Designing a minibinder against a DUF7296 domain-containing protein

The target, a DUF7296 domain-containing protein or one domain of it: MYFTFYQSNPGGFTIVNDSVCDVVIIETDTADQANKKAEEIGIYFDGCSTGNDCPCCGDRWDAQYSDDKGTEEPELYGVPVYEVKSGLFRSQAYIYHLDGTKEVVNFRDN

The starting binder: SKEEAKKMIEEGFEKAKKGELTEEAFKNLIKSVKNKGKGEEFLEVLFENYGADEPMLLGFKNAFEDPDDVTKLRNARTAFLELYRRAASQ

Co-folded model of the target and the binder:
Amino acid sequence: MYFTFYQSNPGGFTIVNDSVCDVVIIETDTADQANKKAEEIGIYFDGCSTGNDCPCCGDRWDAQYSDDKGTEEPELYGVPVYEVKSGLFRSQAYIYHLDGTKEVVNFRDN
Amino acid sequence: SKEEAKKMIEEGFEKAKKGELTEEAFKNLIKSVKNKGKGEEFLEVLFENYGADEPMLLGFKNAFEDPDDVTKLRNARTAFLELYRRAASQ
């Protein structure tokens, strides 16, 4: 199942590198496994409580709810990621598949 | 009117600022917007004033069509909180 992690922009910026970008989608069996994999990739949760993020701006990332079932295909807000045509503040998504492959989807190509 | 929809969005953002925009609070917001027939104005304000993109707008539309669906509400709430956080980061 696929679980989608959205990056907010606390401090007015997003972190983009080889591991994370605007949207990170992780394929695992459960939400809890997705959260664990996300942390291994470099995603951090509870940034306001831990001091990584300013409380006035909110957390950069939110963890999946433990009862979240995920999706059979990679999605943004219920829209298949391959059907996303444009975004004003998002240009790409990273997909970490269960078989260990990493896929990059560029929204501008749609 | 757009002014009523704008006020409802601002009230939701104020709850988000206080950490009070729970799943139940968001469900109540979505139902209130739908019951007042302000869904289109709600989307227009989010698009024009807060930069909501196409997948976010579809997420909100899906929640309006089925406001008791947990997955659709979570997708829409996620989008709403992202828009709040981006606005607060300006």

Nothing here is measured in an experiment; all structures and outcomes are computational predictions.

What happens when the starting binder, our first parent, takes R74M and E82F together? Both sit in helix 5, where R74 rests on target Y65 and forms a salt bridge with target D67, while E82 contacts target Y6, hydrogen-bonds to target Y77 and pairs with target R90.

Result: The variant underperforms badly in silico, with no reliable binding arrangement predicted. Replacing two paired charges with hydrophobic groups is a plausible cause, though neither change can be blamed alone.

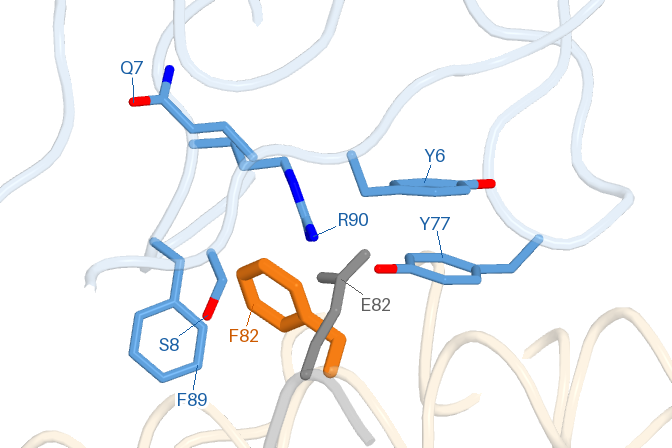
Binder change E82F, with the old side chain in gray, the new one in orange, and target residues including Y6, Y77 and R90 in blue. Throughout, dashed lines are the polar contacts of just the one model drawn; the text counts only contacts that most of the models share.

What does R85A do? Binder R85, late in helix 5, forms a salt bridge with target D62.

Result: It underperforms the parent in silico. Alanine only grazes target N9. Elsewhere, binder R77 loses its hydrogen bond to target Y65, and binder D53 trades its salt bridge with target R90 for a hydrogen bond to the backbone of target F89. The lost charge pairs probably account for the decline.

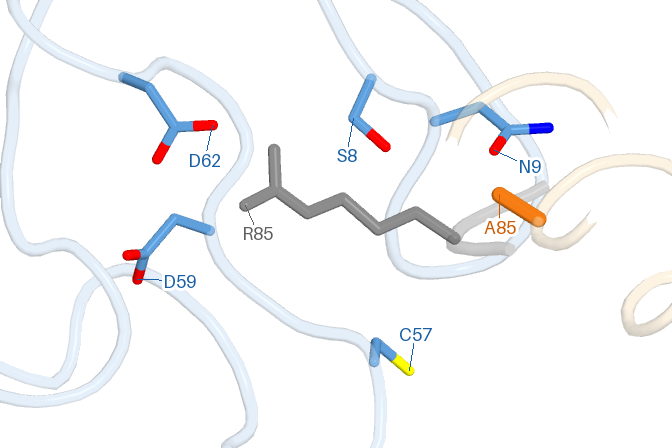
Binder change R85A near target S8, N9, D59 and D62.

How about E82V alone? This puts a small, branched hydrophobic group in place of the glutamate that meets target Y6, Y77 and R90.

Result: The variant outperforms the parent in silico, and E82V is carried forward. Valine makes only light contact with target Y6, S8 and Y77, so the contacts do not explain the gain. Perhaps stripping water from a glutamate beside aromatic rings costs more than its polar bonds repay.

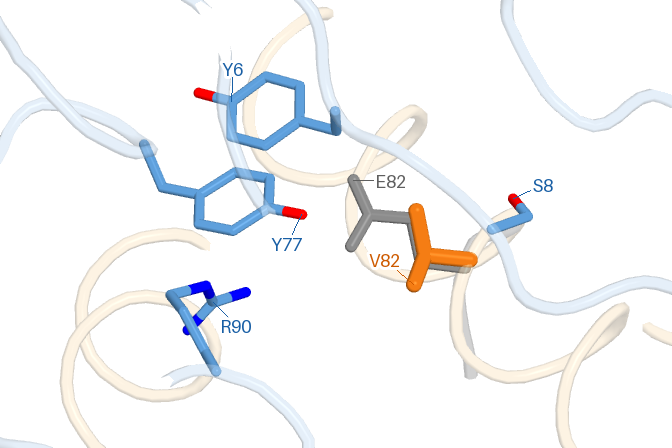
Binder change E82V among target Y6, S8, Y77 and R90.

What if neighboring arginines in helix 5 change together, as R85L and R86Y? Binder R85 touches target S8 and pairs with target D62; binder R86 lies against target F89, close to the like charge of target R90.

Result: In silico, the pair underperforms by a wide margin and yields no dependable complex. Any relief from charge repulsion may be outweighed by losing the salt bridge, but the two effects are not separated.

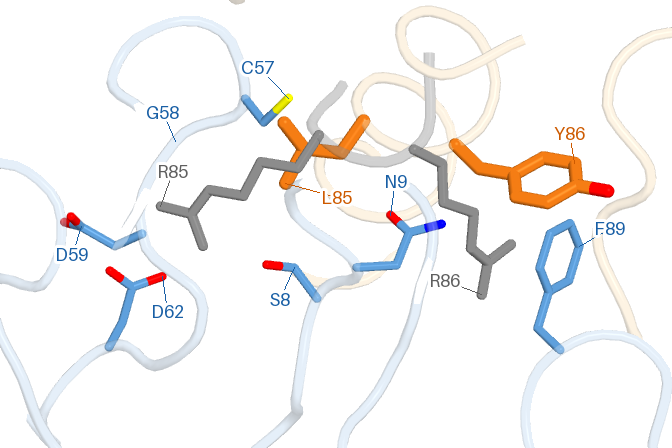
Binder changes R85L and R86Y near target S8, D59, D62 and F89.

Turning to helix 4, how does P55V fare? The binder's proline sits against target V79 and V84.

Result: This variant underperforms in silico. Valine keeps both partners and adds target L76, Y77 and L88, yet binder R74 loses a salt bridge with target D68, and binder R86 moves away from target F89 and R90. Extra local packing may come at the price of a poorer fit along helix 5.

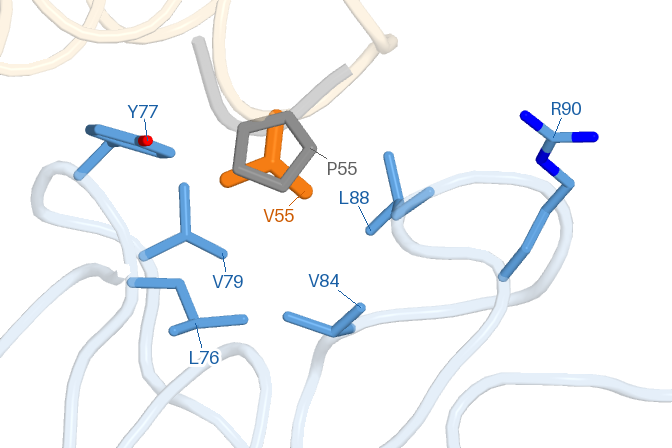
Binder change P55V among target L76, Y77, V79, V84 and L88.

What follows from N75R with A88Q, both in helix 5? Binder N75 lies against target Y77, while A88 just brushes target C56.

Result: Together they outperform the parent in silico, and both are kept. R75 retains the tyrosine contact and adds a salt bridge to target E75, Q88 lightly touches target C56 and C57, and binder P55 gains packing against target L76 and Y77. The new charge pair is a likely contributor, although neither change is tested alone.

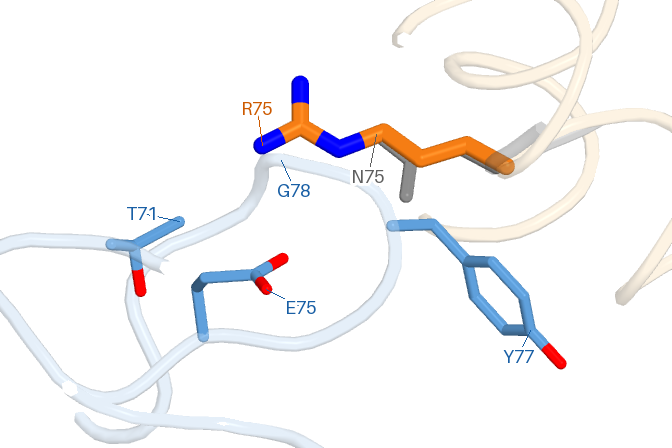
Binder change N75R near target T71, E75, Y77 and G78.

Suppose the same helix takes A79M and Q88R? Binder A79 is tucked against target Y77, and Q88 skims target C56 and C57.

Result: The variant underperforms heavily in silico and cannot be placed on the target with confidence. Methionine may crowd a tyrosine that alanine already reaches, though the added arginine could also be responsible.

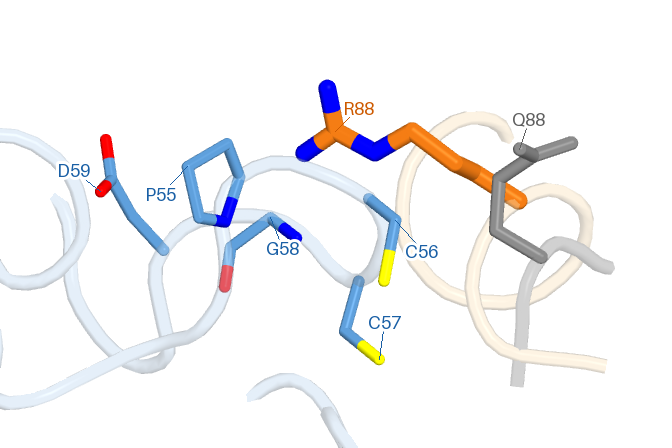
Binder change Q88R near target C56, C57 and D59.

What do R77P and R85K do to helix 5? Binder R77 hydrogen-bonds to target Y65, while R85 contacts target S8 and D59 and pairs with target D62.

Result: They underperform severely in silico, leaving no credible bound model. Proline lacks the backbone hydrogen that a helix uses for bonding, so distortion is a reasonable suspicion, with lysine's share unresolved.

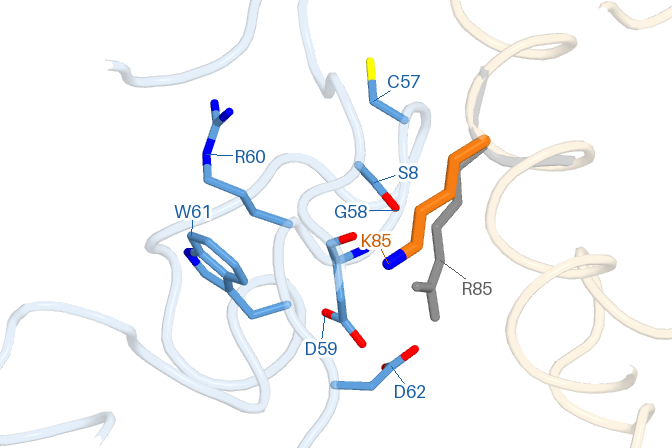
Binder change R85K, overlaid on the earlier design's pose, near target S8, D59 and D62.

How does the binder respond to M56F in helix 4 plus R86L in helix 5? Its M56 leans on target Y77, and its R86 meets target F89 near target R90.

Result: The combination greatly underperforms the parent in silico, and its placement is uncertain. A rigid ring may fit less well than flexible methionine, or leucine may lack arginine's reach.

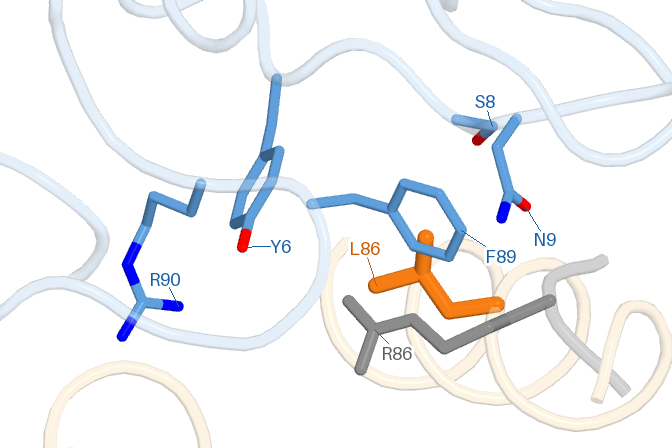
Binder change R86L near target Y6, F89 and R90.

And if M56F is paired with R85Q? The binder's methionine again starts against target Y77, and its arginine against target S8, D59 and D62.

Result: This too underperforms sharply in silico, without a trustworthy complex. Neutral glutamine cannot form the salt bridge with target D62. M56F is also suspect, being shared with the previous variant, but it is never isolated.

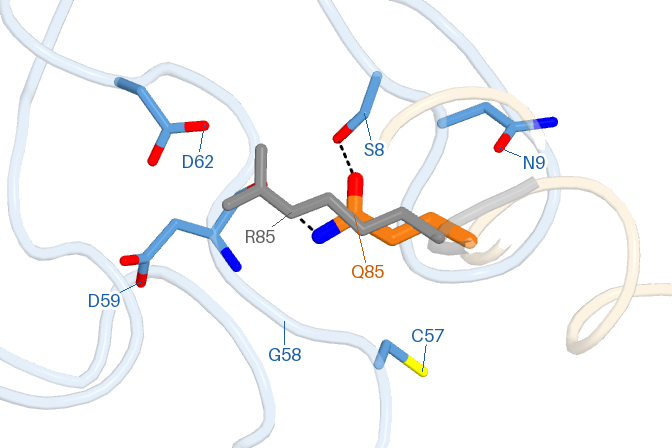
Binder change R85Q near target S8, D59 and D62.

What about exchanging one positive side chain for another, with R74K alone? In this parent, binder R74 rests on target Y65 and bridges to target D67 and D68.

Result: Lysine underperforms by a large margin in silico, and no convincing binding mode emerges. Charge alone appears insufficient. Arginine's flat guanidinium group can lie against an aromatic ring while engaging neighboring carboxylates, an arrangement that lysine's compact tip probably cannot reproduce.

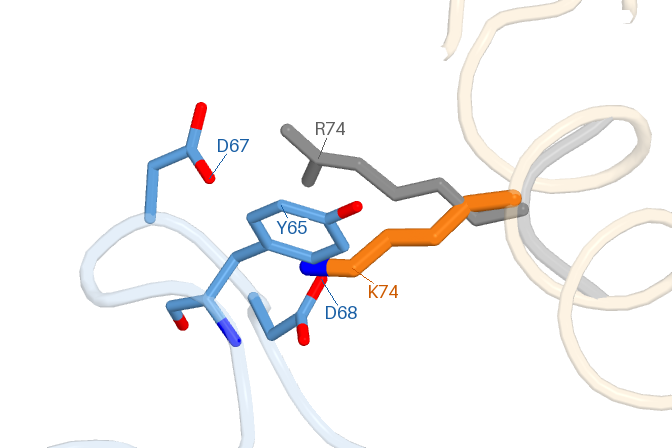
Binder change R74K, overlaid on the earlier design's pose, near target Y65, D67 and D68.

What comes of enlarging two small residues, with G59E and V82L? Binder G59, in helix 4, scarcely reaches target Y77, and V82 lightly meets target Y6, S8 and Y77.

Result: In silico the variant underperforms drastically, with no reliable interface to inspect. Space around the target's tyrosines may be limited, or glutamate may bring a charge that finds no partner.

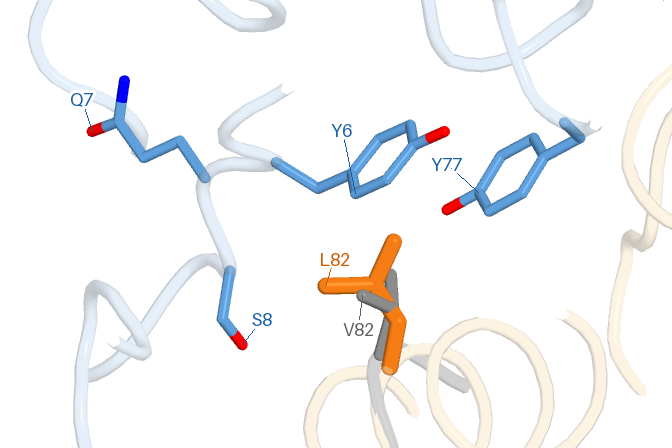
Binder change V82L near target Y6, Q7, S8 and Y77.

Where do G51P and R74S lead? Binder G51, in a loop, grazes target F89, while R74 engages target Y65, D67 and D68.

Result: The pair strongly underperforms the parent in silico. P51 only brushes target L88, and S74 only skims target Q64, Y65 and D68. Binder R75 picks up a salt bridge to target D68, and binder V82 and R86 gain contacts with target Y6, but binder P55 leaves target L76, V79 and V84. Losing arginine fits the other outcomes at position 74, though proline may also reshape the loop.

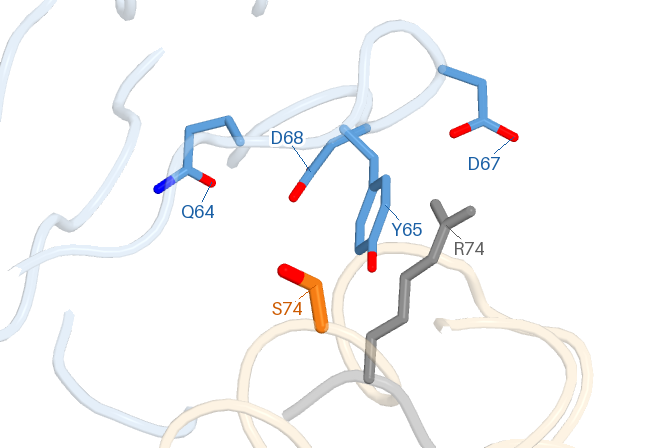
Binder change R74S near target Q64, Y65, D67 and D68.

What happens with T78R and R85K? Binder T78, midway along helix 5, sits against target Y6 and Y77, and R85 meets target S8, D59 and D62.

Result: The variant underperforms in silico. R78 keeps both tyrosine contacts, both new residues form salt bridges with target D62, and K85 touches target S8 and hydrogen-bonds to the backbone of target D59. These contacts do not explain the decline; an additional salt bridge need not mean a better design.

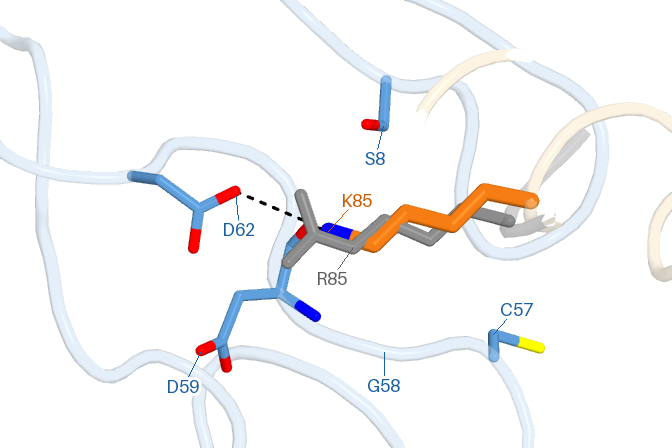
Binder change R85K near target S8, G58, D59 and D62.

How do L58Y and A79T compare with the parent? Binder L58, in helix 4, nestles against target V79, and binder A79 against target Y77.

Result: They underperform it by far in silico, and the prediction settles on no clear complex. Both changes add bulk and a hydroxyl group at existing packing sites, so either might spoil a close fit.

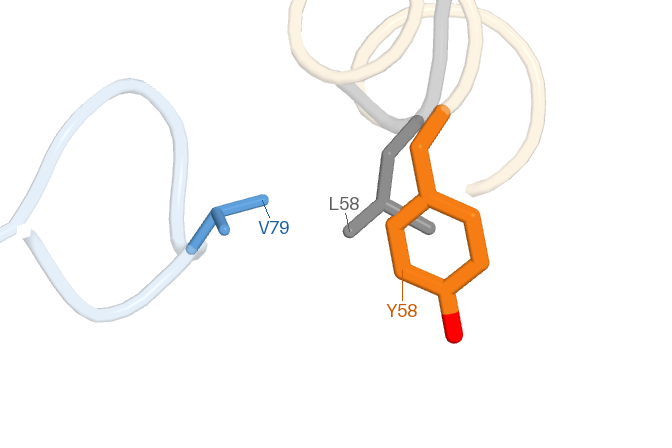
Binder change L58Y, overlaid on the earlier design's pose, beside target V79.

What is the effect of two leucines, Y50L and R77L? Binder Y50, in helix 3, has no consistent target contact, while binder R77 hydrogen-bonds to target Y65.

Result: This variant outperforms the parent in silico and replaces it. L50 still has no regular partner on the target, and L77 only grazes target Y65, so the contacts offer no explanation. Leucine suits helices and might improve the binder's own packing, but neither change can claim the credit.

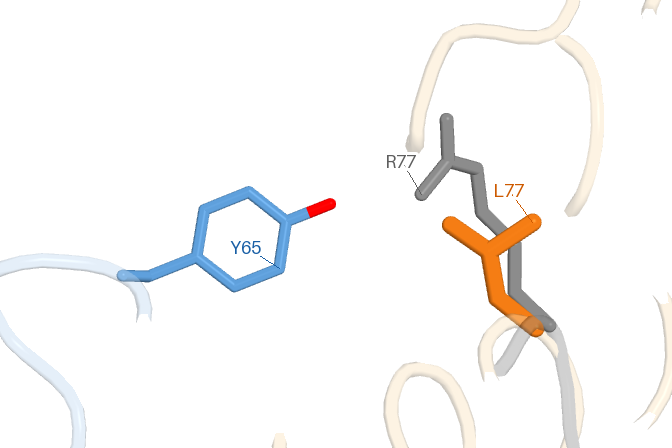
Binder change R77L beside target Y65.

On this new parent, what do P55V and Q88K bring? Binder P55 contacts target L76, Y77, V79 and V84, and Q88 now rests against target C57.

Result: In silico, the variant underperforms. Valine keeps those partners except target L76. K88 lies against target C56 and C57 and hydrogen-bonds to the backbone of the target's own P55 and C56. The earlier P55V outcome casts suspicion on valine, without clearing lysine.

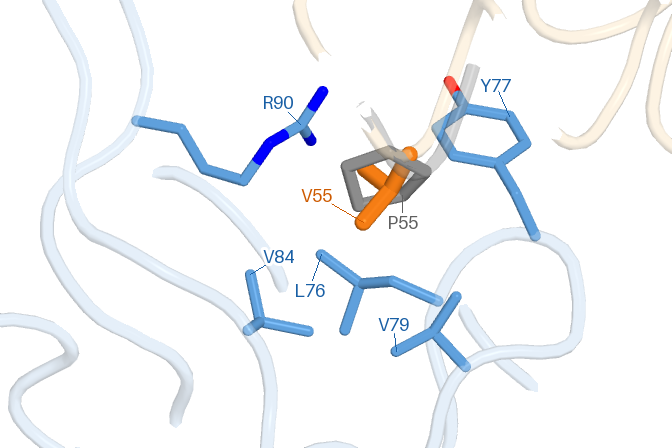
Binder change P55V near target L76, Y77, V79 and V84.

What if P55V comes with K38L instead? Binder K38, in helix 3, makes no lasting target contact, and P55 starts on the same hydrophobic patch.

Result: The variant roughly matches the parent in silico and is not adopted. Valine again meets target Y77, V79 and V84, and binder R85 gains a hydrogen bond to target S8. Valine's cost may depend on its context, or K38L may offset it.

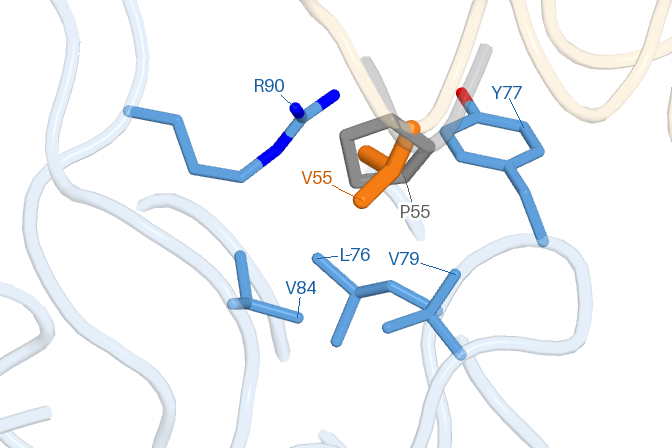
Binder change P55V with target L76, Y77, V79, V84 and R90.

How do N35E and G59A fare? Binder N35, in helix 2, has no consistent target partner, and G59 is just within reach of target Y77.

Result: They perform about level with the parent in silico, so the parent stays. Alanine now sits against target Y77, but binder P55 loses target L76 and binder R74 loses its bridge to target D68. The gain and the losses may cancel.

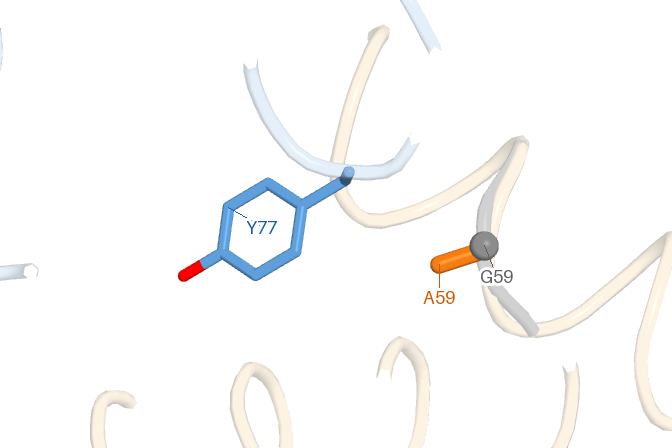
Binder change G59A beside target Y77.

The best design overall carries Y50L, N75R, R77L, E82V and A88Q. It far outperforms the starting binder in silico, and its interface is predicted with confidence.

Its sequence: SKEEAKKMIEEGFEKAKKGELTEEAFKNLIKSVKNKGKGEEFLEVLFENLGADEPMLLGFKNAFEDPDDVTKLRRALTAFLVLYRRAQSQ

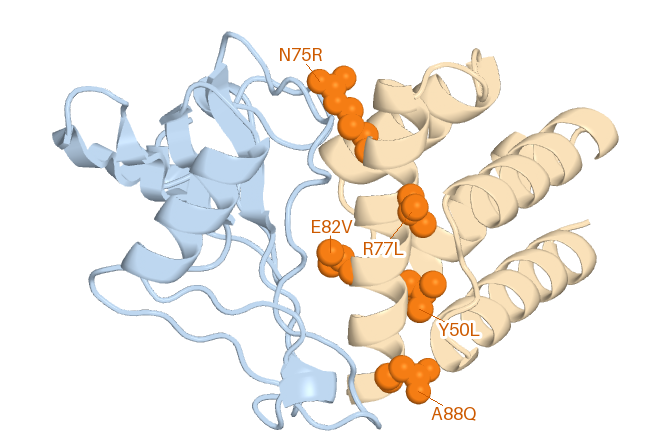
The whole final complex, with the target in pale blue, the binder in pale orange and side chains that differ from the start as orange spheres.

So what does this target want from a binder? The predictions favor arginines along helix 5 facing its acidic residues. The clearest case is binder R74, against target Y65, D67 and D68, where even lysine does far worse. Binder R85 pairs with target D62, and every variant replacing it underperforms. Binder R75, introduced in a favorable pair of changes, reaches target E75.

They also favor close packing around target Y77, supplied by binder P55, M56, R75, T78 and A79, with P55 extending over target L76, V79 and V84. At binder position 82, compact valine is preferred to glutamate despite its lighter contacts. Binder D53, R86, Q88 and S89 complete the modelled interface, meeting target R90, F89, C57 and the N9 backbone, respectively. Leucines at binder positions 50 and 77 are favored as a pair, while hardly touching the target.

The predictions argue against replacing binder R74 or R85 and, more tentatively because the changes come in pairs, against proline at binder position 77, replacing R86, or larger side chains at 56, 58, 78, 79 and 82. Added contacts alone are a poor guide to predicted affinity, so each change is best judged by what happens across the whole interface.